Interviewer: What is the target, and where does the binder sit?

Designer: The target is a cupin domain-containing protein from a Chloroflexota bacterium, possibly just one domain of it. A 74-residue minibinder lays two helices and nearby loops across a site made of loops and strands. All structures and binding effects here are inferred by computation, not observed.

Interviewer: The target sequence is: MEIRRFGPGQRRPDRGSGATGVESALLHAGTTAHITEITLSERAALGPLRSPNDALLIVIEGGGWLALADERQRVASGEAIALPAAVERLLATDGVPLRAILVEFSSPRVLE

The starting binder is: NLSDEAMLAIIRDYQDYLQIYIDDPERQHENGRARLRFYHSNLRRMLAYQGPTPEIARKMRDLMKRIEEALAAN

Binder Phe38, in helix 2, rests against target His34 and Glu104. Does F38T tend to improve or spoil binding?

Designer: It tends to spoil predicted binding. The candidate has no reliable placement on the target, so I can only infer that threonine is too small to replace the ring.

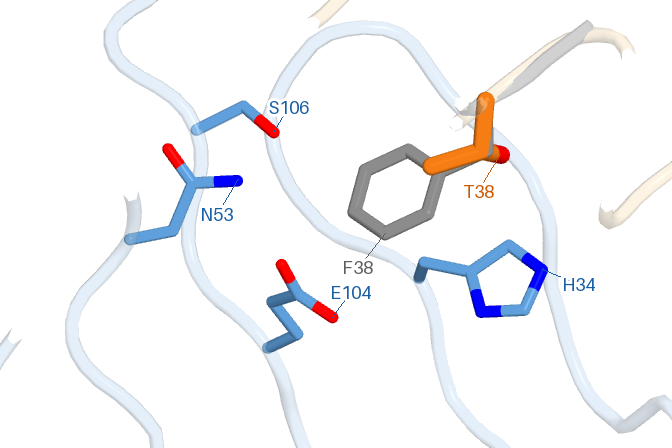
F38T is shown near target His34 and Glu104, with the old side chain gray, the new one orange and target residues blue. These views use one predicted model apiece and draw its polar contacts as dashes; the text goes by what most predictions agree on, which may be fewer bonds.

Interviewer: Binder Asp16, in helix 1, touches target Ser17. What is expected of D16R relative to the reference, our best design so far?

Designer: Likely comparable. Arginine still touches Ser17, while binder Ile20 and Arg27 lose some contact with that loop. Charge seems to matter little here.

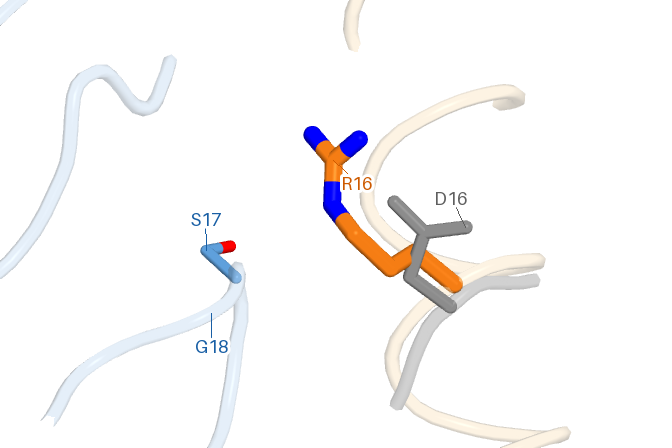
D16R is shown beside target Ser17 and Gly18.

Interviewer: Binder loop residue Arg27 lies along target Pro13, Asp14 and Arg15, hydrogen-bonding to the Pro13 backbone. Does R27T improve recognition?

Designer: Yes, predicted recognition improves. Threonine keeps only the Arg15 contact, but removing a positive charge beside that arginine probably outweighs the losses. This candidate becomes the reference.

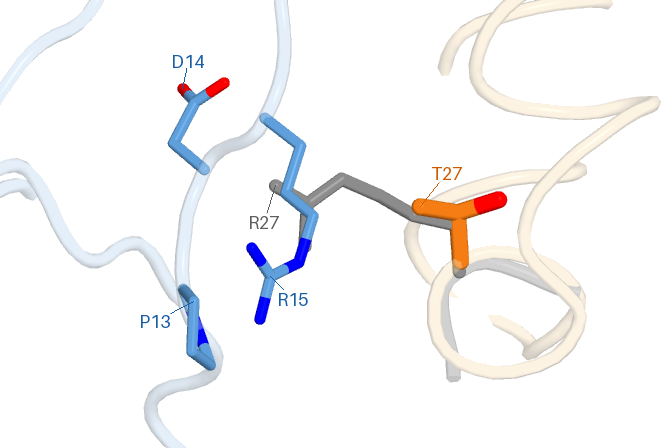
R27T is shown with target Pro13, Asp14 and Arg15.

Interviewer: Binder Arg45, in helix 2, meets target Ser106. Does R45Y help or harm binding?

Designer: It seems to do neither in the predictions. Tyrosine reaches target Ser107, Pro108 and Val110 instead, and binder Asp16 and Phe38 gain contacts. The wider footprint brings no clear benefit, so Arg45 stays.

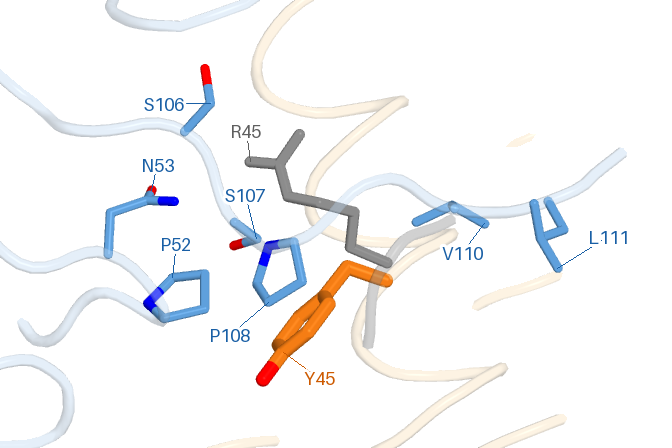
R45Y is shown with target Ser106, Ser107, Pro108 and Val110.

Interviewer: Back at binder Phe38, against target His34 and Glu104, what is the expected outcome of F38I?

Designer: Likely impaired relative to the reference. Isoleucine reaches only His34, and binder Tyr17 and Thr27 lose contacts. Taken with threonine, this suggests the spot needs a broad ring more than hydrophobicity alone.

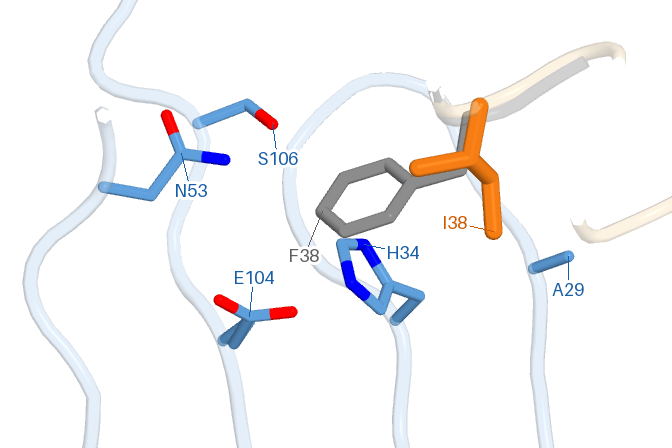
F38I is shown near target Ala29, His34 and Glu104.

Interviewer: Binder loop residue Asp24 forms a salt bridge with target Arg15. Does D24L confer better recognition?

Designer: No, modelled recognition worsens. Leucine only grazes Arg15, and binder Thr27 loses its contact there too. The missing charge pair is the likely cost.

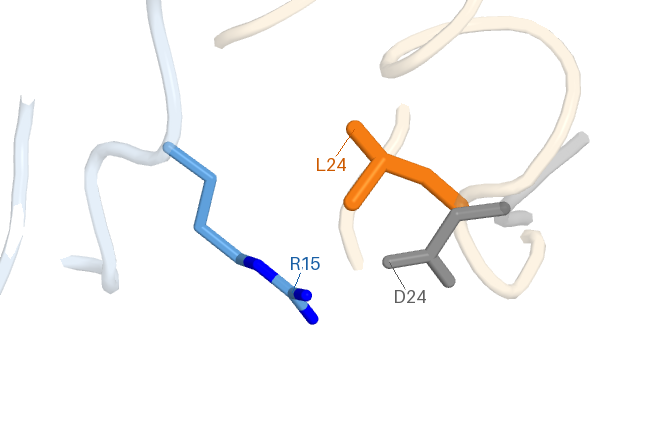
D24L is shown beside target Arg15.

Interviewer: Binder Ile10, in helix 1, nestles against target Arg50, Ser51 and Pro52. Does I10D improve or spoil binding?

Designer: It is predicted to spoil it. Aspartate keeps Pro52 and pairs with target Arg109, but the binder shifts, and its Leu2 and Tyr17 lose contacts. A salt bridge apparently cannot replace the nonpolar fit.

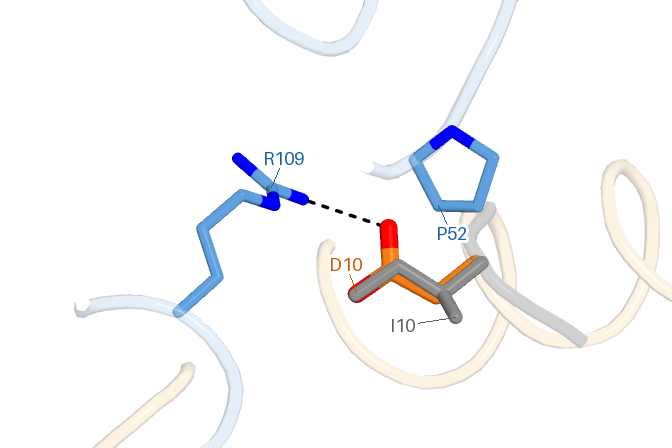
I10D is shown with target Pro52 and Arg109, the old binder overlaid on the new pose.

Interviewer: Binder Tyr17, in helix 1, leans on target Gly16. How should Y17R compare with the reference?

Designer: Likely comparable. Arginine keeps Gly16 and adds a salt bridge to target Asp14, while binder Thr27 leaves target Arg15. Gain and loss may cancel, and the mutation is not kept.

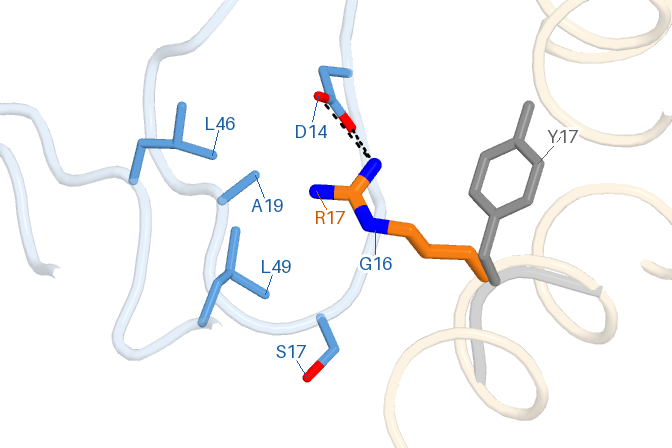
Y17R is shown near target Asp14 and Gly16.

Interviewer: Returning to binder Ile10, on target Arg50, Ser51 and Pro52, does I10E improve recognition?

Designer: No, predicted recognition worsens greatly. Glutamate touches Ser51 and Pro52 and hydrogen-bonds to the Ser51 backbone, but loses Arg50. Binder Thr27 also parts from target Arg15. Partly burying a charge here is probably costly.

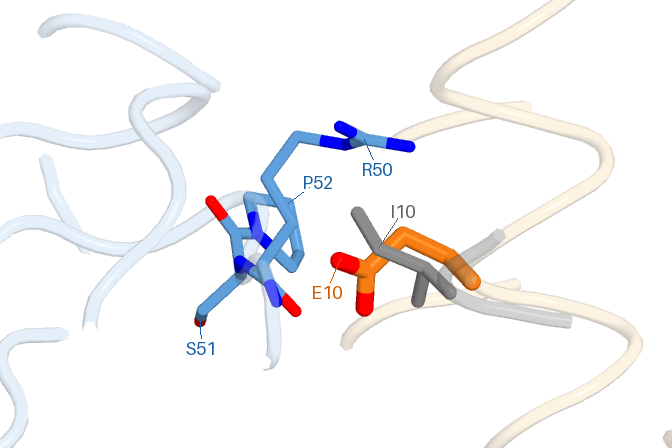
I10E is shown with target Arg50, Ser51 and Pro52.

Interviewer: Binder Asn31, in helix 2, contacts target Leu26. Does N31D tend to strengthen or weaken binding?

Designer: It tends to strengthen computed binding. Aspartate retains Leu26, hydrogen-bonds to its backbone and forms a salt bridge with target Arg4, although binder Tyr17 loses target Gly16. Adding a complementary charge with little change in shape likely explains the gain. N31D joins R27T in the reference.

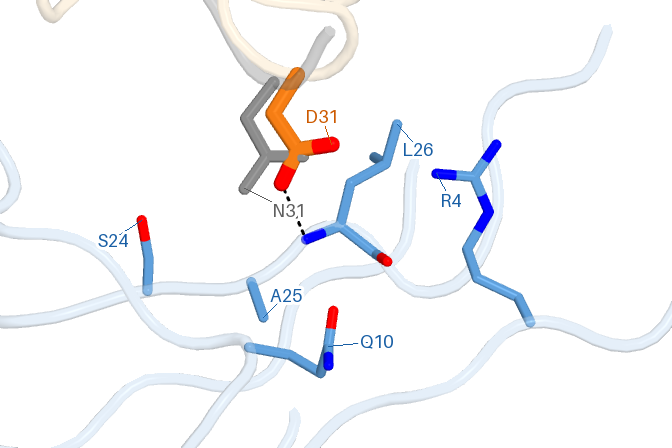
N31D is shown near target Arg4 and Leu26.

Interviewer: Binder Met46, in helix 2, sits against target Pro52. What is the forecast for M46D?

Designer: Likely on a par with the reference. Aspartate hardly reaches Pro52, which suggests the methionine contact contributes little. The reference is unchanged.

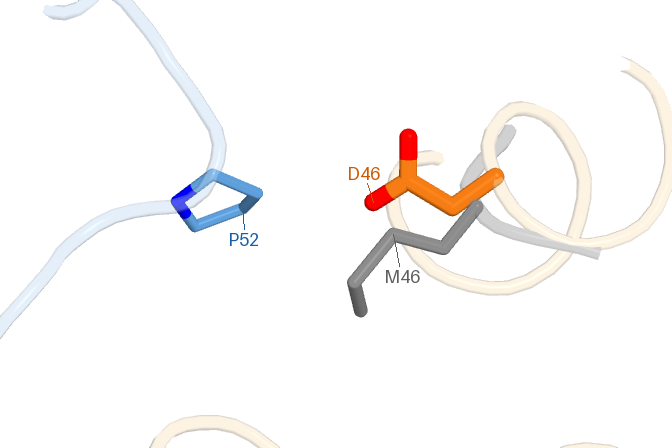
M46D is shown beside target Pro52.

Interviewer: Binder Glu5, in helix 1, just brushes target Arg50. Does E5D confer improved recognition?

Designer: No, predicted recognition is essentially unaffected. The shorter aspartate makes no lasting target contact, but there was probably little to lose. Glu5 stays.

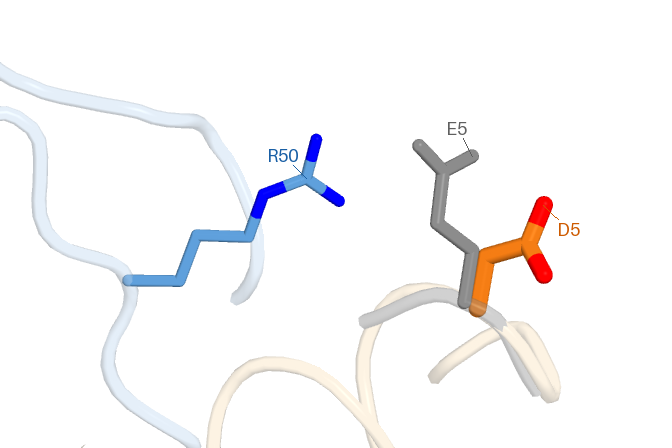
E5D is shown near target Arg50.

Interviewer: Binder Arg35, in helix 2, makes a salt bridge with target Asp14. Does R35E improve or spoil binding?

Designer: It tends to spoil modelled binding. Glutamate hydrogen-bonds to target His34 instead, and binder Glu30 loses its bridge to target Arg4. Binder Ala9 and Asp13 gain contacts with target Arg50, but these apparently cannot repay the lost charge pairing.

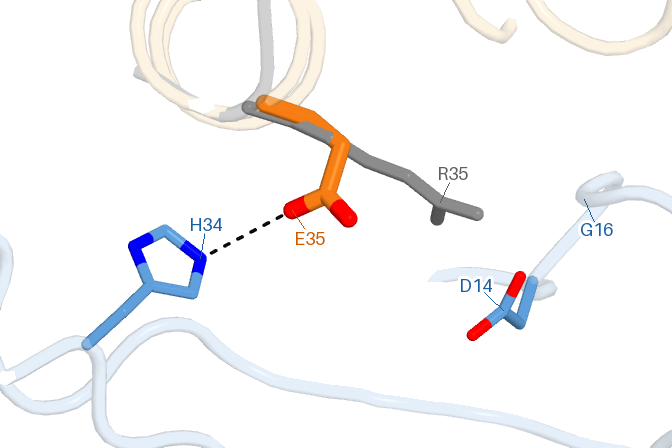
R35E is shown with target Asp14 and His34.

Interviewer: Binder Leu2, in the opening loop, touches target Pro52 and Ala86. What is the expected outcome of L2F?

Designer: Likely improved relative to the reference. Phenylalanine keeps both and adds target Ala85, while binder Ala6 meets target Arg50. The larger ring probably covers this nonpolar patch more fully. L2F is carried forward.

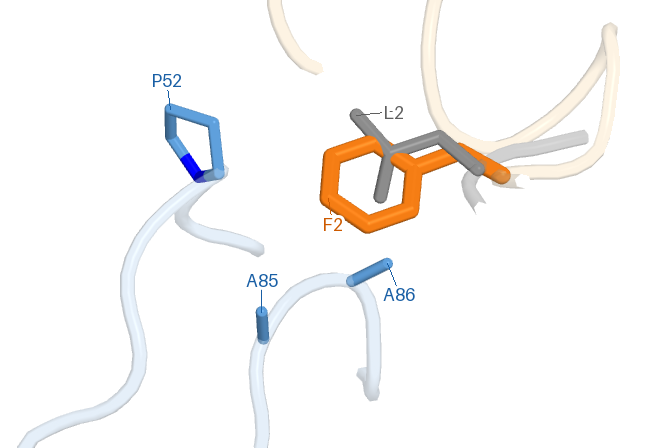
L2F is shown with target Pro52, Ala85 and Ala86.

Interviewer: Binder Ile10 now rests on target Arg50 and Pro52. Does I10Y give better recognition?

Designer: No, computed recognition worsens sharply. Tyrosine keeps only Pro52, and the binder shifts. Its Asp13 and Tyr14 gain contacts, but its Phe2 abandons the nonpolar patch for target Leu111. Tyrosine seems too bulky for the space isoleucine fills.

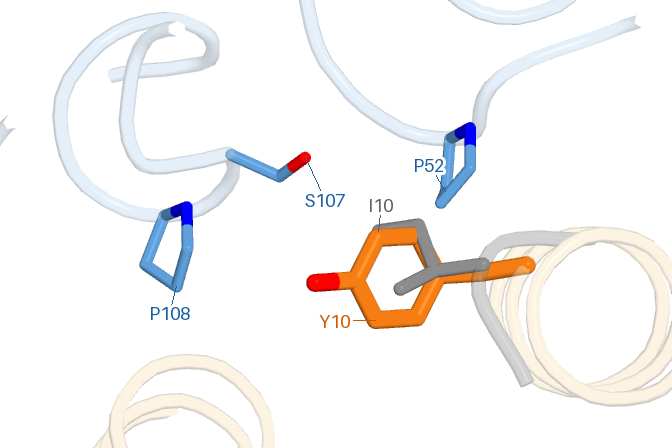
I10Y is shown with target Pro52, Ser107 and Pro108, the old binder overlaid on the new pose.

Interviewer: Binder Ile20, in helix 1, lies against target Arg15. Does I20W help or harm binding?

Designer: It seems to do neither in the predictions. Tryptophan spans target Asp14 and Arg15, but binder Asp24 loses its salt bridge, Thr27 its contact and Asp31 its hydrogen bond. Those losses may offset the added surface, and Ile20 stays.

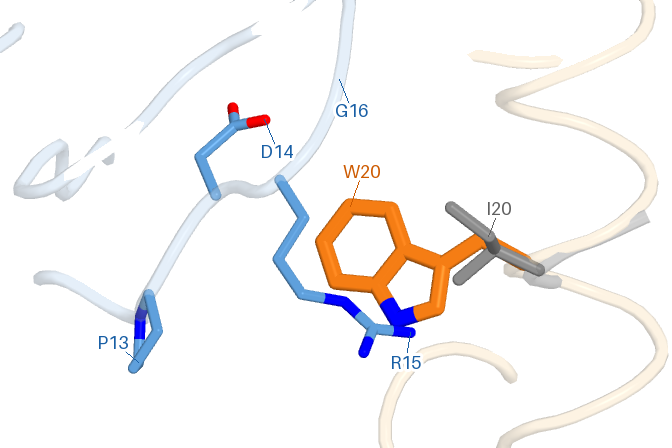
I20W is shown near target Asp14 and Arg15.

Interviewer: Which candidate is best overall?

Designer: The one combining L2F, R27T and N31D. It ranks far above the start, with a confidently predicted interface.

Its sequence is: NFSDEAMLAIIRDYQDYLQIYIDDPETQHEDGRARLRFYHSNLRRMLAYQGPTPEIARKMRDLMKRIEEALAAN

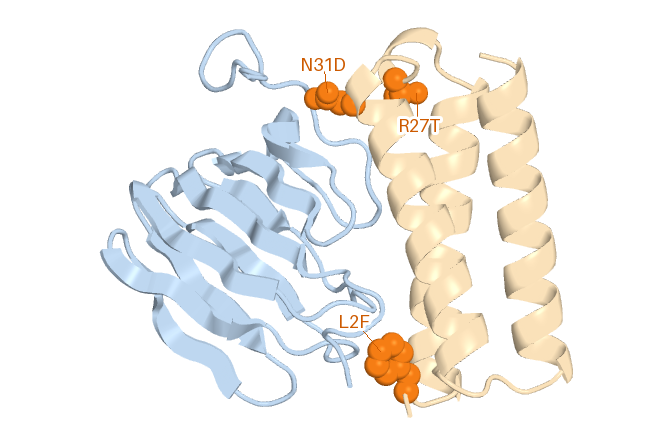
The whole final complex is shown with the target pale blue, the binder pale orange and the side chains changed by L2F, R27T and N31D as orange spheres.

Interviewer: What does this target want from a binder?

Designer: The predictions favor well-fitted nonpolar side chains around target Pro52: an aromatic ring at binder position 2 and a compact isoleucine at 10. They also favor phenylalanine at 38, against target His34 and Glu104.

Elsewhere they favor complementary charges, pairing binder Asp24 with target Arg15, binder Asp31 with target Arg4, and binder Arg35 with target Asp14. A small neutral residue suits binder position 27, while positions 5, 16, 17, 20, 45 and 46 each tolerate the one alternative tried.

They argue against acids or a bulky ring at 10, smaller side chains at 38, a positive charge at 27, and breaking the salt bridges at 24 or 35.